Substitutions in a minibinder against a DsbD N-terminal domain protein

The target was the thiol:disulfide interchange protein DsbD N-terminal domain-containing protein from a Gemmatimonadota bacterium.

Target sequence: MRPANACAALALASAVSMLGVGGARFQSERWLLTRFAEHEVAVEIALERDQFGKAWLVGTYTPSRATFHLYGKDLPKSGIHGVARPTLLELVSSTSIRPAGPLVADQPTVDLHVAALESTFPVYPAGAVTLRLPVTLTARDSATAQLSVTYMACSDRTCLAPVIDKRIAVRIPVVAASAP

Starting binder: QADRWDEELARALSDIFRPAFEAQGVDIRTIRARQLGEGVYLVELPDRGFILVPRADPDDPDQQARFRESLEELQ

Here is the predicted structure of the unmutated complex.
């Protein structure tokens, strides 16, 4: 029989959660899905899964130069005055994973005022930004997923060419799909 | 209006900044330009990116130097 023991296991999980408030995740598996660089931004997309079966698509966007920044994920897709593009990781289609929540960045934006445009732009501070898209793994076999990325790196005077809705086919590994 | 490429503007800005374009070996026939709001032009170099050019006196040597530096940054 399993009724009272399930409650005891839940209680232990609750205690661990209280102790782990500052500790975050203790174990996770990570599978690199793709890596590329275009317009001076290195992009790495991985699948991560914790020990409880929760999973994320994880995109890390790294401008190659410290004077360049990326724009907030919540910026309109057309930018402001046609300048800037949001930093995005999107799941277009898949038979083996599906969305399980909103895209989240690992850091807040800061406001960059551009006086010539009389506009304020939400930018991630210099350096890499990591976006996480919660997903549910639904198949036991490897499958292909179609992803989309968008980004644009700018300095105070120039913008490198944008990458807009770049479609990327990735293979979801069997090991990731076999989670309990 | 501000999202449309403007051939006359591209030609004018190519003439103003010709020394910078020639120094970098840029074929000026490939550039595009458009106005962004009221305070800046955008100059596009295909497959490289954009330069934000404030609207000011085109004979200003500081603008020539800033444009040259911006063009070099896109390399």
């Amino acid at each position: 029989m399993r009724p009272a023991n399930a409650c005891a296991a839940l209680a232990l999980a609750s205690a661990v959660s209280m102790l782990g408030v500052g500790g975050a995740r203790f174990q996770s598996e990570r599978w690199l899905l793709t890596r590329f660089a275009e317009h001076e931004v290195a992009v790495e997309i991985a699948l991560e899964r914790d020990q409880f079966g929760k999973a994320w698509l994880v995109g890390t966007y790294t401008p190659s130069r410290a004077t360049f920044h990326l724009y907030g994920k919540d910026l309109p897709k057309s930018g402001i005055h046609g300048v800037a593009r949001p930093t995005l990781l999107e799941l277009v289609s898949s038979t083996s994973i599906r969305p399980a929540g909103p895209l989240v960045a690992d850091q807040p934006t800061v406001d960059l005022h551009v006086a010539a445009l009389e506009s304020t732009f939400p930018v991630y501070p210099a350096g890499a930004v990591t976006l996480r898209l919660p997903v549910t793994l639904t198949a036991r076999d490897s499958a292909t997923a179609q992803l989309s990325v968008t980004y644009m790196a700018c300095s105070d005077r120039t913008c490198l060419a944008p990458v807009i809705d770049k479609r990327i086919a990735v293979r979801i590994p069997v090991v990731a799909a076999s989670a309990p | 209006q501000a999202d449309r490429w403007d051939e006359e503007l591209a030609r004018a800005l190519s003439d103003i900044f010709r020394p910078a374009f020639e120094a970098q070996g840029v074929d000026i026939r490939t550039i595009r330009a458009r106005q962004l709001g009221e305070g800046v032009y955008l100059v596009e170099l295909p497959d490289r990116g954009f330069i934000l050019v404030p609207r000011a006196d085109p004979d200003d040597p500081d603008q020539q130097a800033r444009f040259r530096e911006s063009l070099e940054e896109l390399q």

Every structure and binding outcome described here came from computation, and none was measured experimentally.

The first mutant, D3E with R48Y, was less likely to bind than the starting template, by the model. Binder position 3, in a loop, made no lasting target contact either way. On strand 3, Y48 kept the arginine's main-chain hydrogen bond to target A161, so the contacts left the decline unexplained.

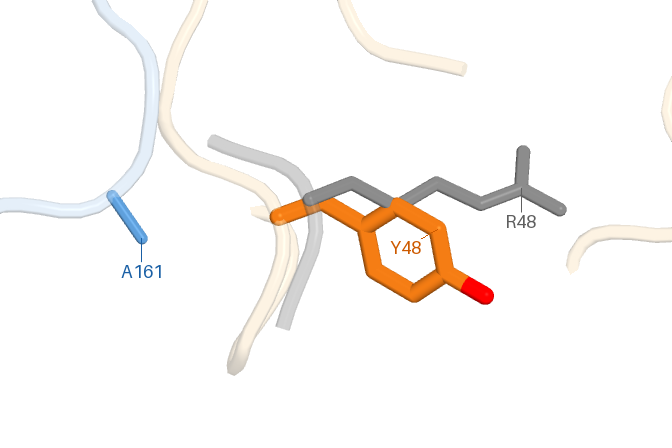
R48Y beside target A161, with the old side chain gray, the new one orange and the target blue. Each close-up shows one of several predicted models, with close polar atoms joined by dashes; the description keeps to bonds found in a majority of the models.

Combining L42F and L74T made binding far less likely in the model. On the binder's strands, F42 gained packing against target V83, and L36 against target H81. On helix 2, however, L74 had rested on target T158, which threonine only grazed. That loss may have outweighed the gains, though F42 could also have been responsible.

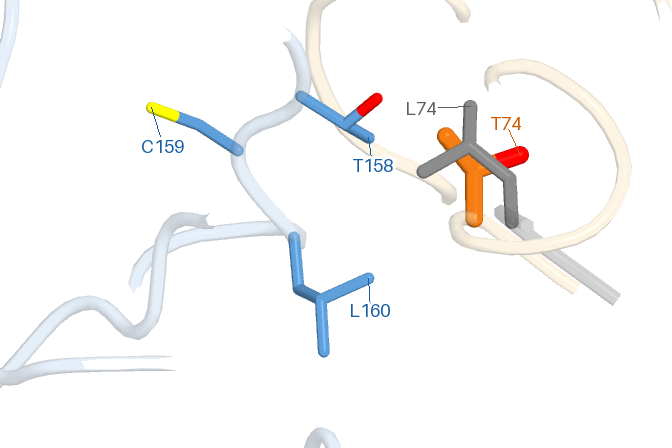
L74T with target T158, C159 and L160.

E73D with Q75W left the predicted likelihood of binding about unchanged. On helix 2, the shorter aspartate kept a backbone hydrogen bond to target R65 but lost the glutamate's packing on F68 and hydrogen bonds to S155 and T158. New contacts with target T158, packing from D73 and a backbone hydrogen bond from binder S70, perhaps compensated. The terminal W75 merely brushed the target. Neither substitution was kept.

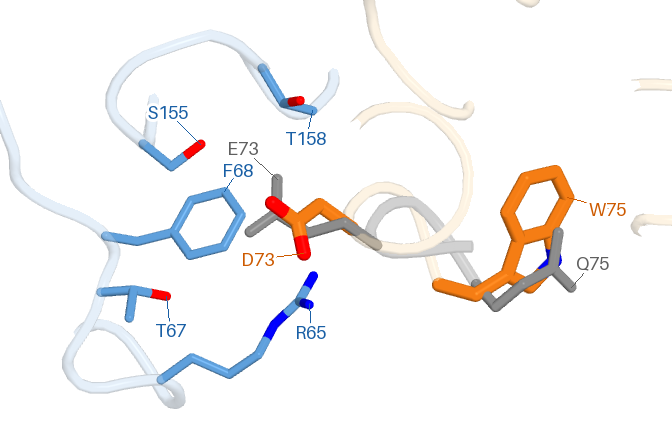
E73D and Q75W with target R65, T67, F68, S155 and T158.

The L36E, L74N mutant was modelled as about as likely to bind as the template, which stayed. On strand 1, E36 still packed against target L117 and added a hydrogen bond to target H81. N74 lay against target T158, hydrogen bonding to it and to the C159 backbone. These and other gains were possibly offset by two lost bonds, from binder R48 to target A161 and from binder E73 to target T158.

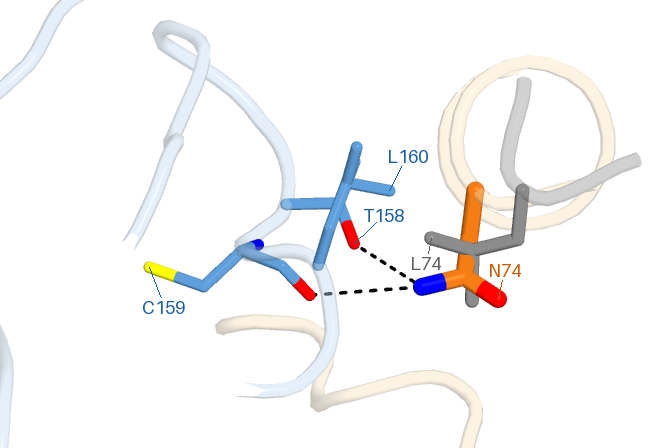
L74N beside target T158, C159 and L160.

With I51M and L74A, the model found binding far less likely. Binder I51, on strand 3, had only skimmed target R157 and T158, while alanine removed most of the side chain that L74 laid against T158. The mutant could not be placed reliably on the target, leaving the cause uncertain.

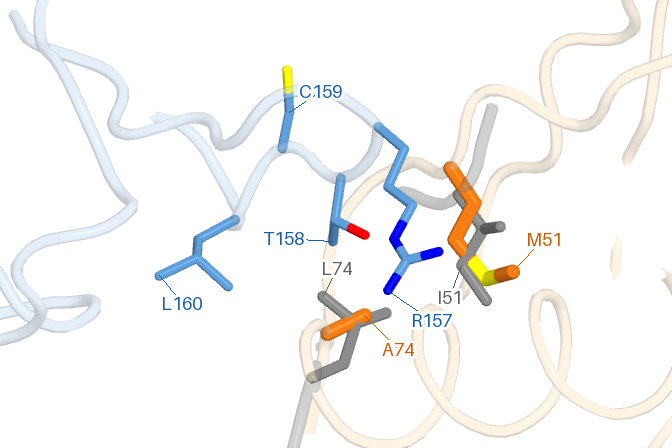
L74A and I51M with target R157 through L160.

G49V and F50L, neighbours on strand 3, also gave a mutant far less likely to bind, by the model. Binder G49 had lightly touched target C159 through A161, and F50 had packed against target M152 and C159 while pairing with the C159 backbone. A branched valine might have crowded this pairing, but no dependable bound structure emerged to show it.

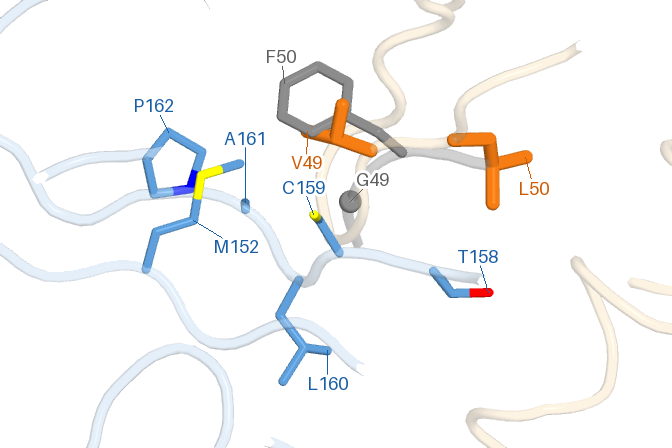
F50L and G49V with target M152 and T158 through P162.

F50S with L52I made predicted binding more likely. Both strand 3 positions kept their main-chain hydrogen bonds, 50 to target C159 and 52 to target R157. Serine gave up the ring's packing on target M152 and C159, which was apparently dispensable here. No new contact explained the gain, and neither substitution could be credited alone. This mutant became the template.

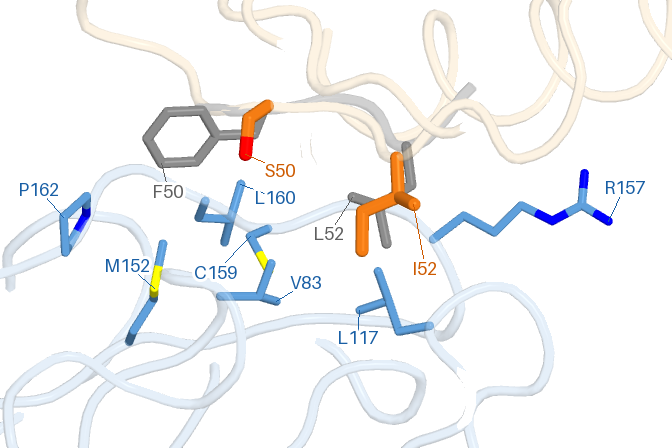
F50S and L52I among target residues including V83, L117, M152, R157 and C159.

The model saw little difference in the chance of binding after I52V and R66K. V52 preserved the backbone pairing with target R157. On helix 2, binder R66 had leaned on that same arginine, whereas K66 made no persistent contact, so lost packing may have balanced relief from charge repulsion. The template stood.

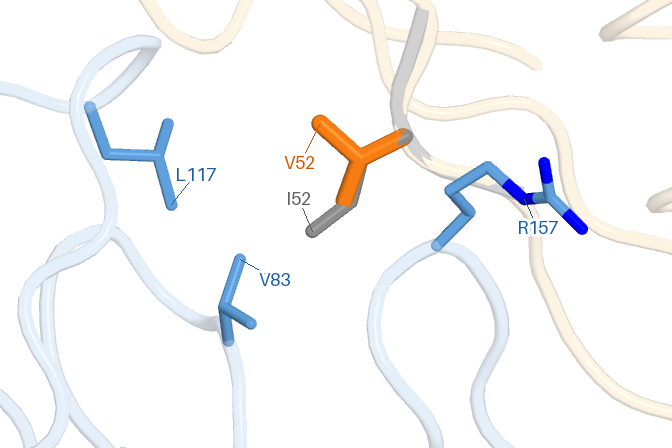
I52V with target V83, L117 and R157.

A mutant carrying S50G and E73Q was less likely to bind, according to the model. G50 still paired with target C159, and Q73 kept the hydrogen bonds to target R65, S155 and T158, but its packing shifted from F68 to T158. Binder P54 gained contact with target R157. Losing F68, or loosening strand 3 with glycine, could have accounted for the decline.

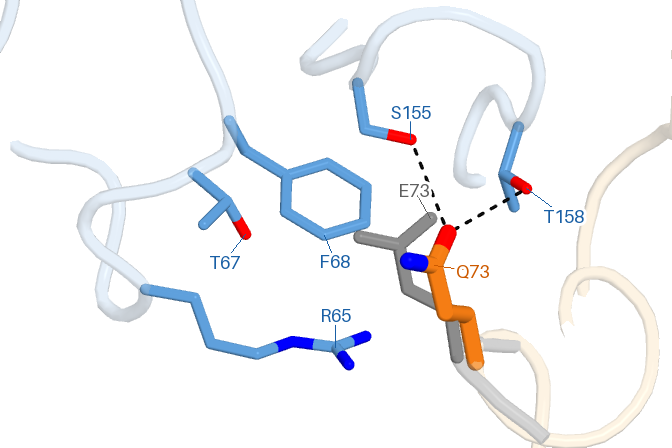
E73Q with target R65, T67, F68, S155 and T158.

S70A and L74F, both on helix 2, lowered the modelled likelihood of binding. A70 packed against target R157, which serine had scarcely reached, and F74 covered target L160 as well as T158. The added nonpolar contact brought no benefit, and the contacts did not reveal why.

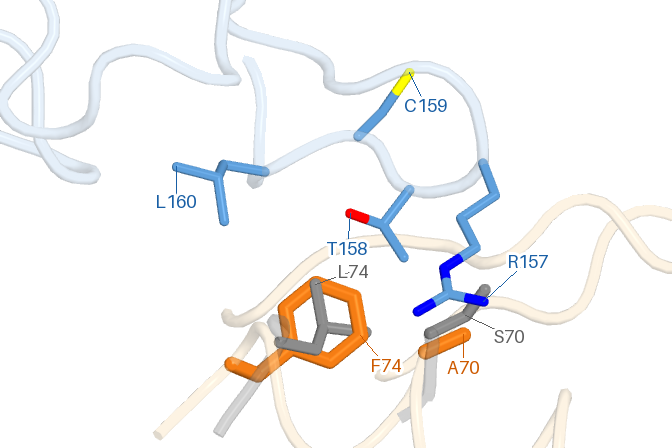
L74F and S70A with target R157 through L160.

G37L with S70D raised the modelled likelihood of binding. On strand 1, where glycine had made no stable contact, L37 settled against target H81 and L117. On helix 2, D70 packed against target R157 and T158 and formed a salt bridge with the arginine. Covering nonpolar surface and pairing opposite charges could each have helped. Both substitutions joined F50S and L52I in the template.

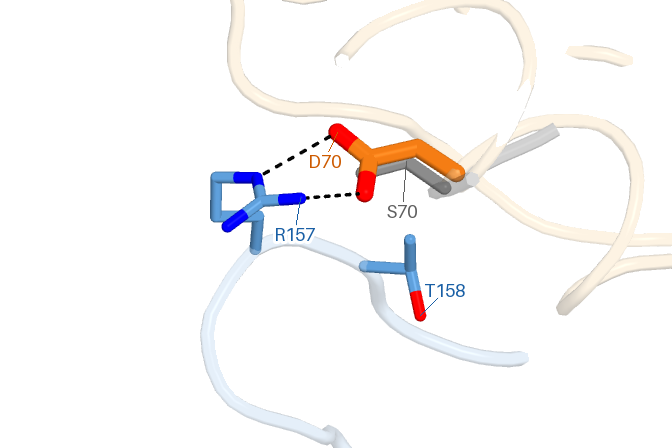
S70D beside target R157 and T158.

After L36I and L45V, binding was predicted to be about as likely as before. Binder I36 kept the contact with target L117 and traded V83 for H81, whose backbone also gained a hydrogen bond from binder R34. Position 45, on strand 2, had no regular target contact in either form. The template was retained.

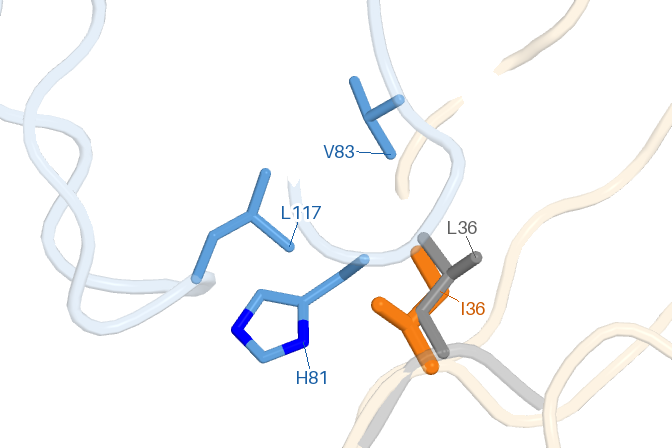
L36I with target H81, V83 and L117.

Paired with R4E, L36I again left the computed chance of binding essentially level. Binder loop position 4 engaged the target with neither charge, and I36 packed only against target L117. Either aliphatic side chain seemed adequate at 36, and nothing was carried forward.

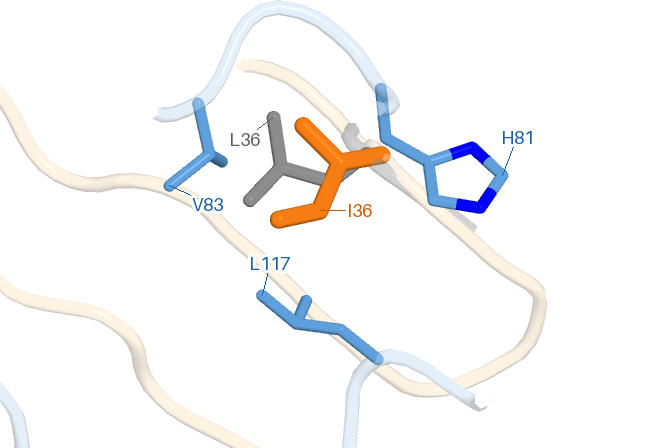
L36I in this mutant, beside target H81, V83 and L117.

The E73K, L74D mutant was far less likely to bind, by the model. K73 kept the backbone bond to target R65 but lost the F68 packing and the bonds to S155 and T158. D74 gave up the packing on target T158 and only brushed C159 and L160. The end of helix 2 thus shed most of its contacts, a plausible cause.

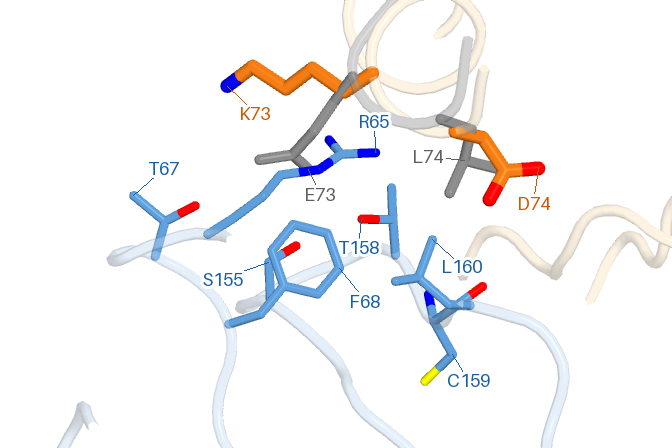
E73K and L74D with target residues including R65, F68, S155 and T158.

For L36N with I52M, predicted binding became far less likely. The polar N36 hardly reached target H81 and L117, and binder L37 lost its packing on both. M52 kept its backbone bond and spread onto target L117, R157 and T158, while binder E38 and V40 met target H81 and L117, respectively. These contacts apparently could not replace those of the two leucines.

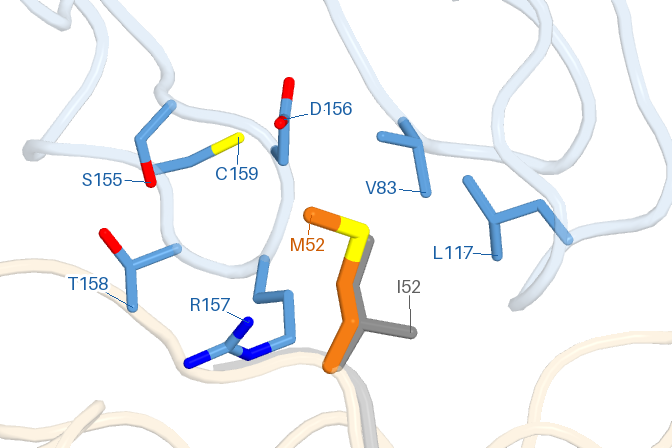
I52M with target V83, L117 and S155 through C159.

I52F together with L74R was likewise far less likely to bind in the model. F52 packed against target V83, L117, R157 and C159, and R74 hydrogen bonded to target T158 and the C159 backbone. Yet binder L36 lost target L117, binder R48 its bond to A161, and binder E73 its bond to S155. The larger side chains may have pushed established contacts apart.

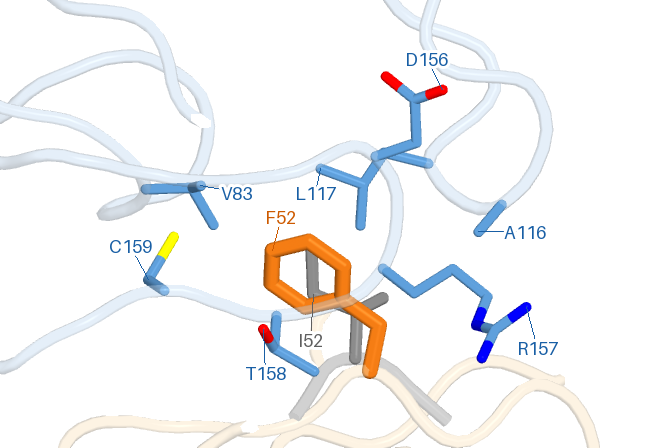
I52F with target V83, A116, L117 and D156 through C159.

Substituting D70L and E73Y made binding less likely, the model indicated. L70 still lay against target R157 and T158 but could not form the salt bridge. Y73 kept the contacts with target R65 and F68 but hydrogen bonded to T67 in place of S155 and T158. Losing either carboxylate could have been costly.

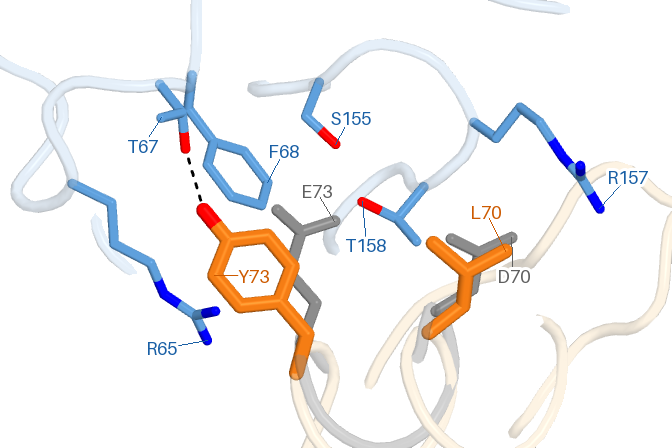
E73Y and D70L with target residues including T67, F68, S155, R157 and T158.

The best design carried G37L, F50S, L52I and S70D. By the model it was far more likely to bind than the start, and its interface was predicted with confidence.

Final binder: QADRWDEELARALSDIFRPAFEAQGVDIRTIRARQLLEGVYLVELPDRGSIIVPRADPDDPDQQARFREDLEELQ

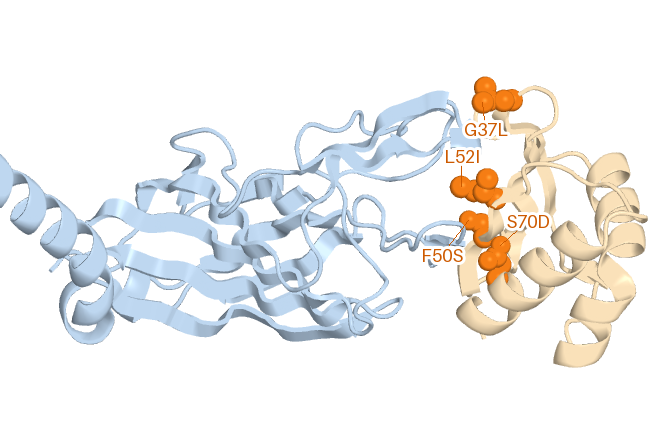
The final complex, with the target pale blue, the binder pale orange and the substituted side chains as orange spheres.

The predictions favored a binder whose strand 3 paired backbone to backbone with the target, through positions 48, 50 and 52 to target A161, C159 and R157. Serine sufficed at 50, and compact, branched isoleucine or valine suited 52. On strand 1 they favored aliphatic residues at 36 and 37 over target H81, V83 and L117, supported by binder R34 bonding to the target G82 backbone and, from a loop, binder P54 resting on target A116. On helix 2 they favored aspartate at 70 against target R157, glutamate at 73 reaching target R65, F68, S155 and T158, and leucine at 74 on target T158.

Because substitutions came in pairs, the warnings were tentative. The predictions disfavored mutants with methionine or phenylalanine at 52, valine at 49 alongside leucine at 50, or glutamine, lysine or tyrosine at 73. At 74, only the asparagine mutant matched its leucine template. Extra contacts brought no predicted gain when they cost the strand pairing or the leucine packing on target L117.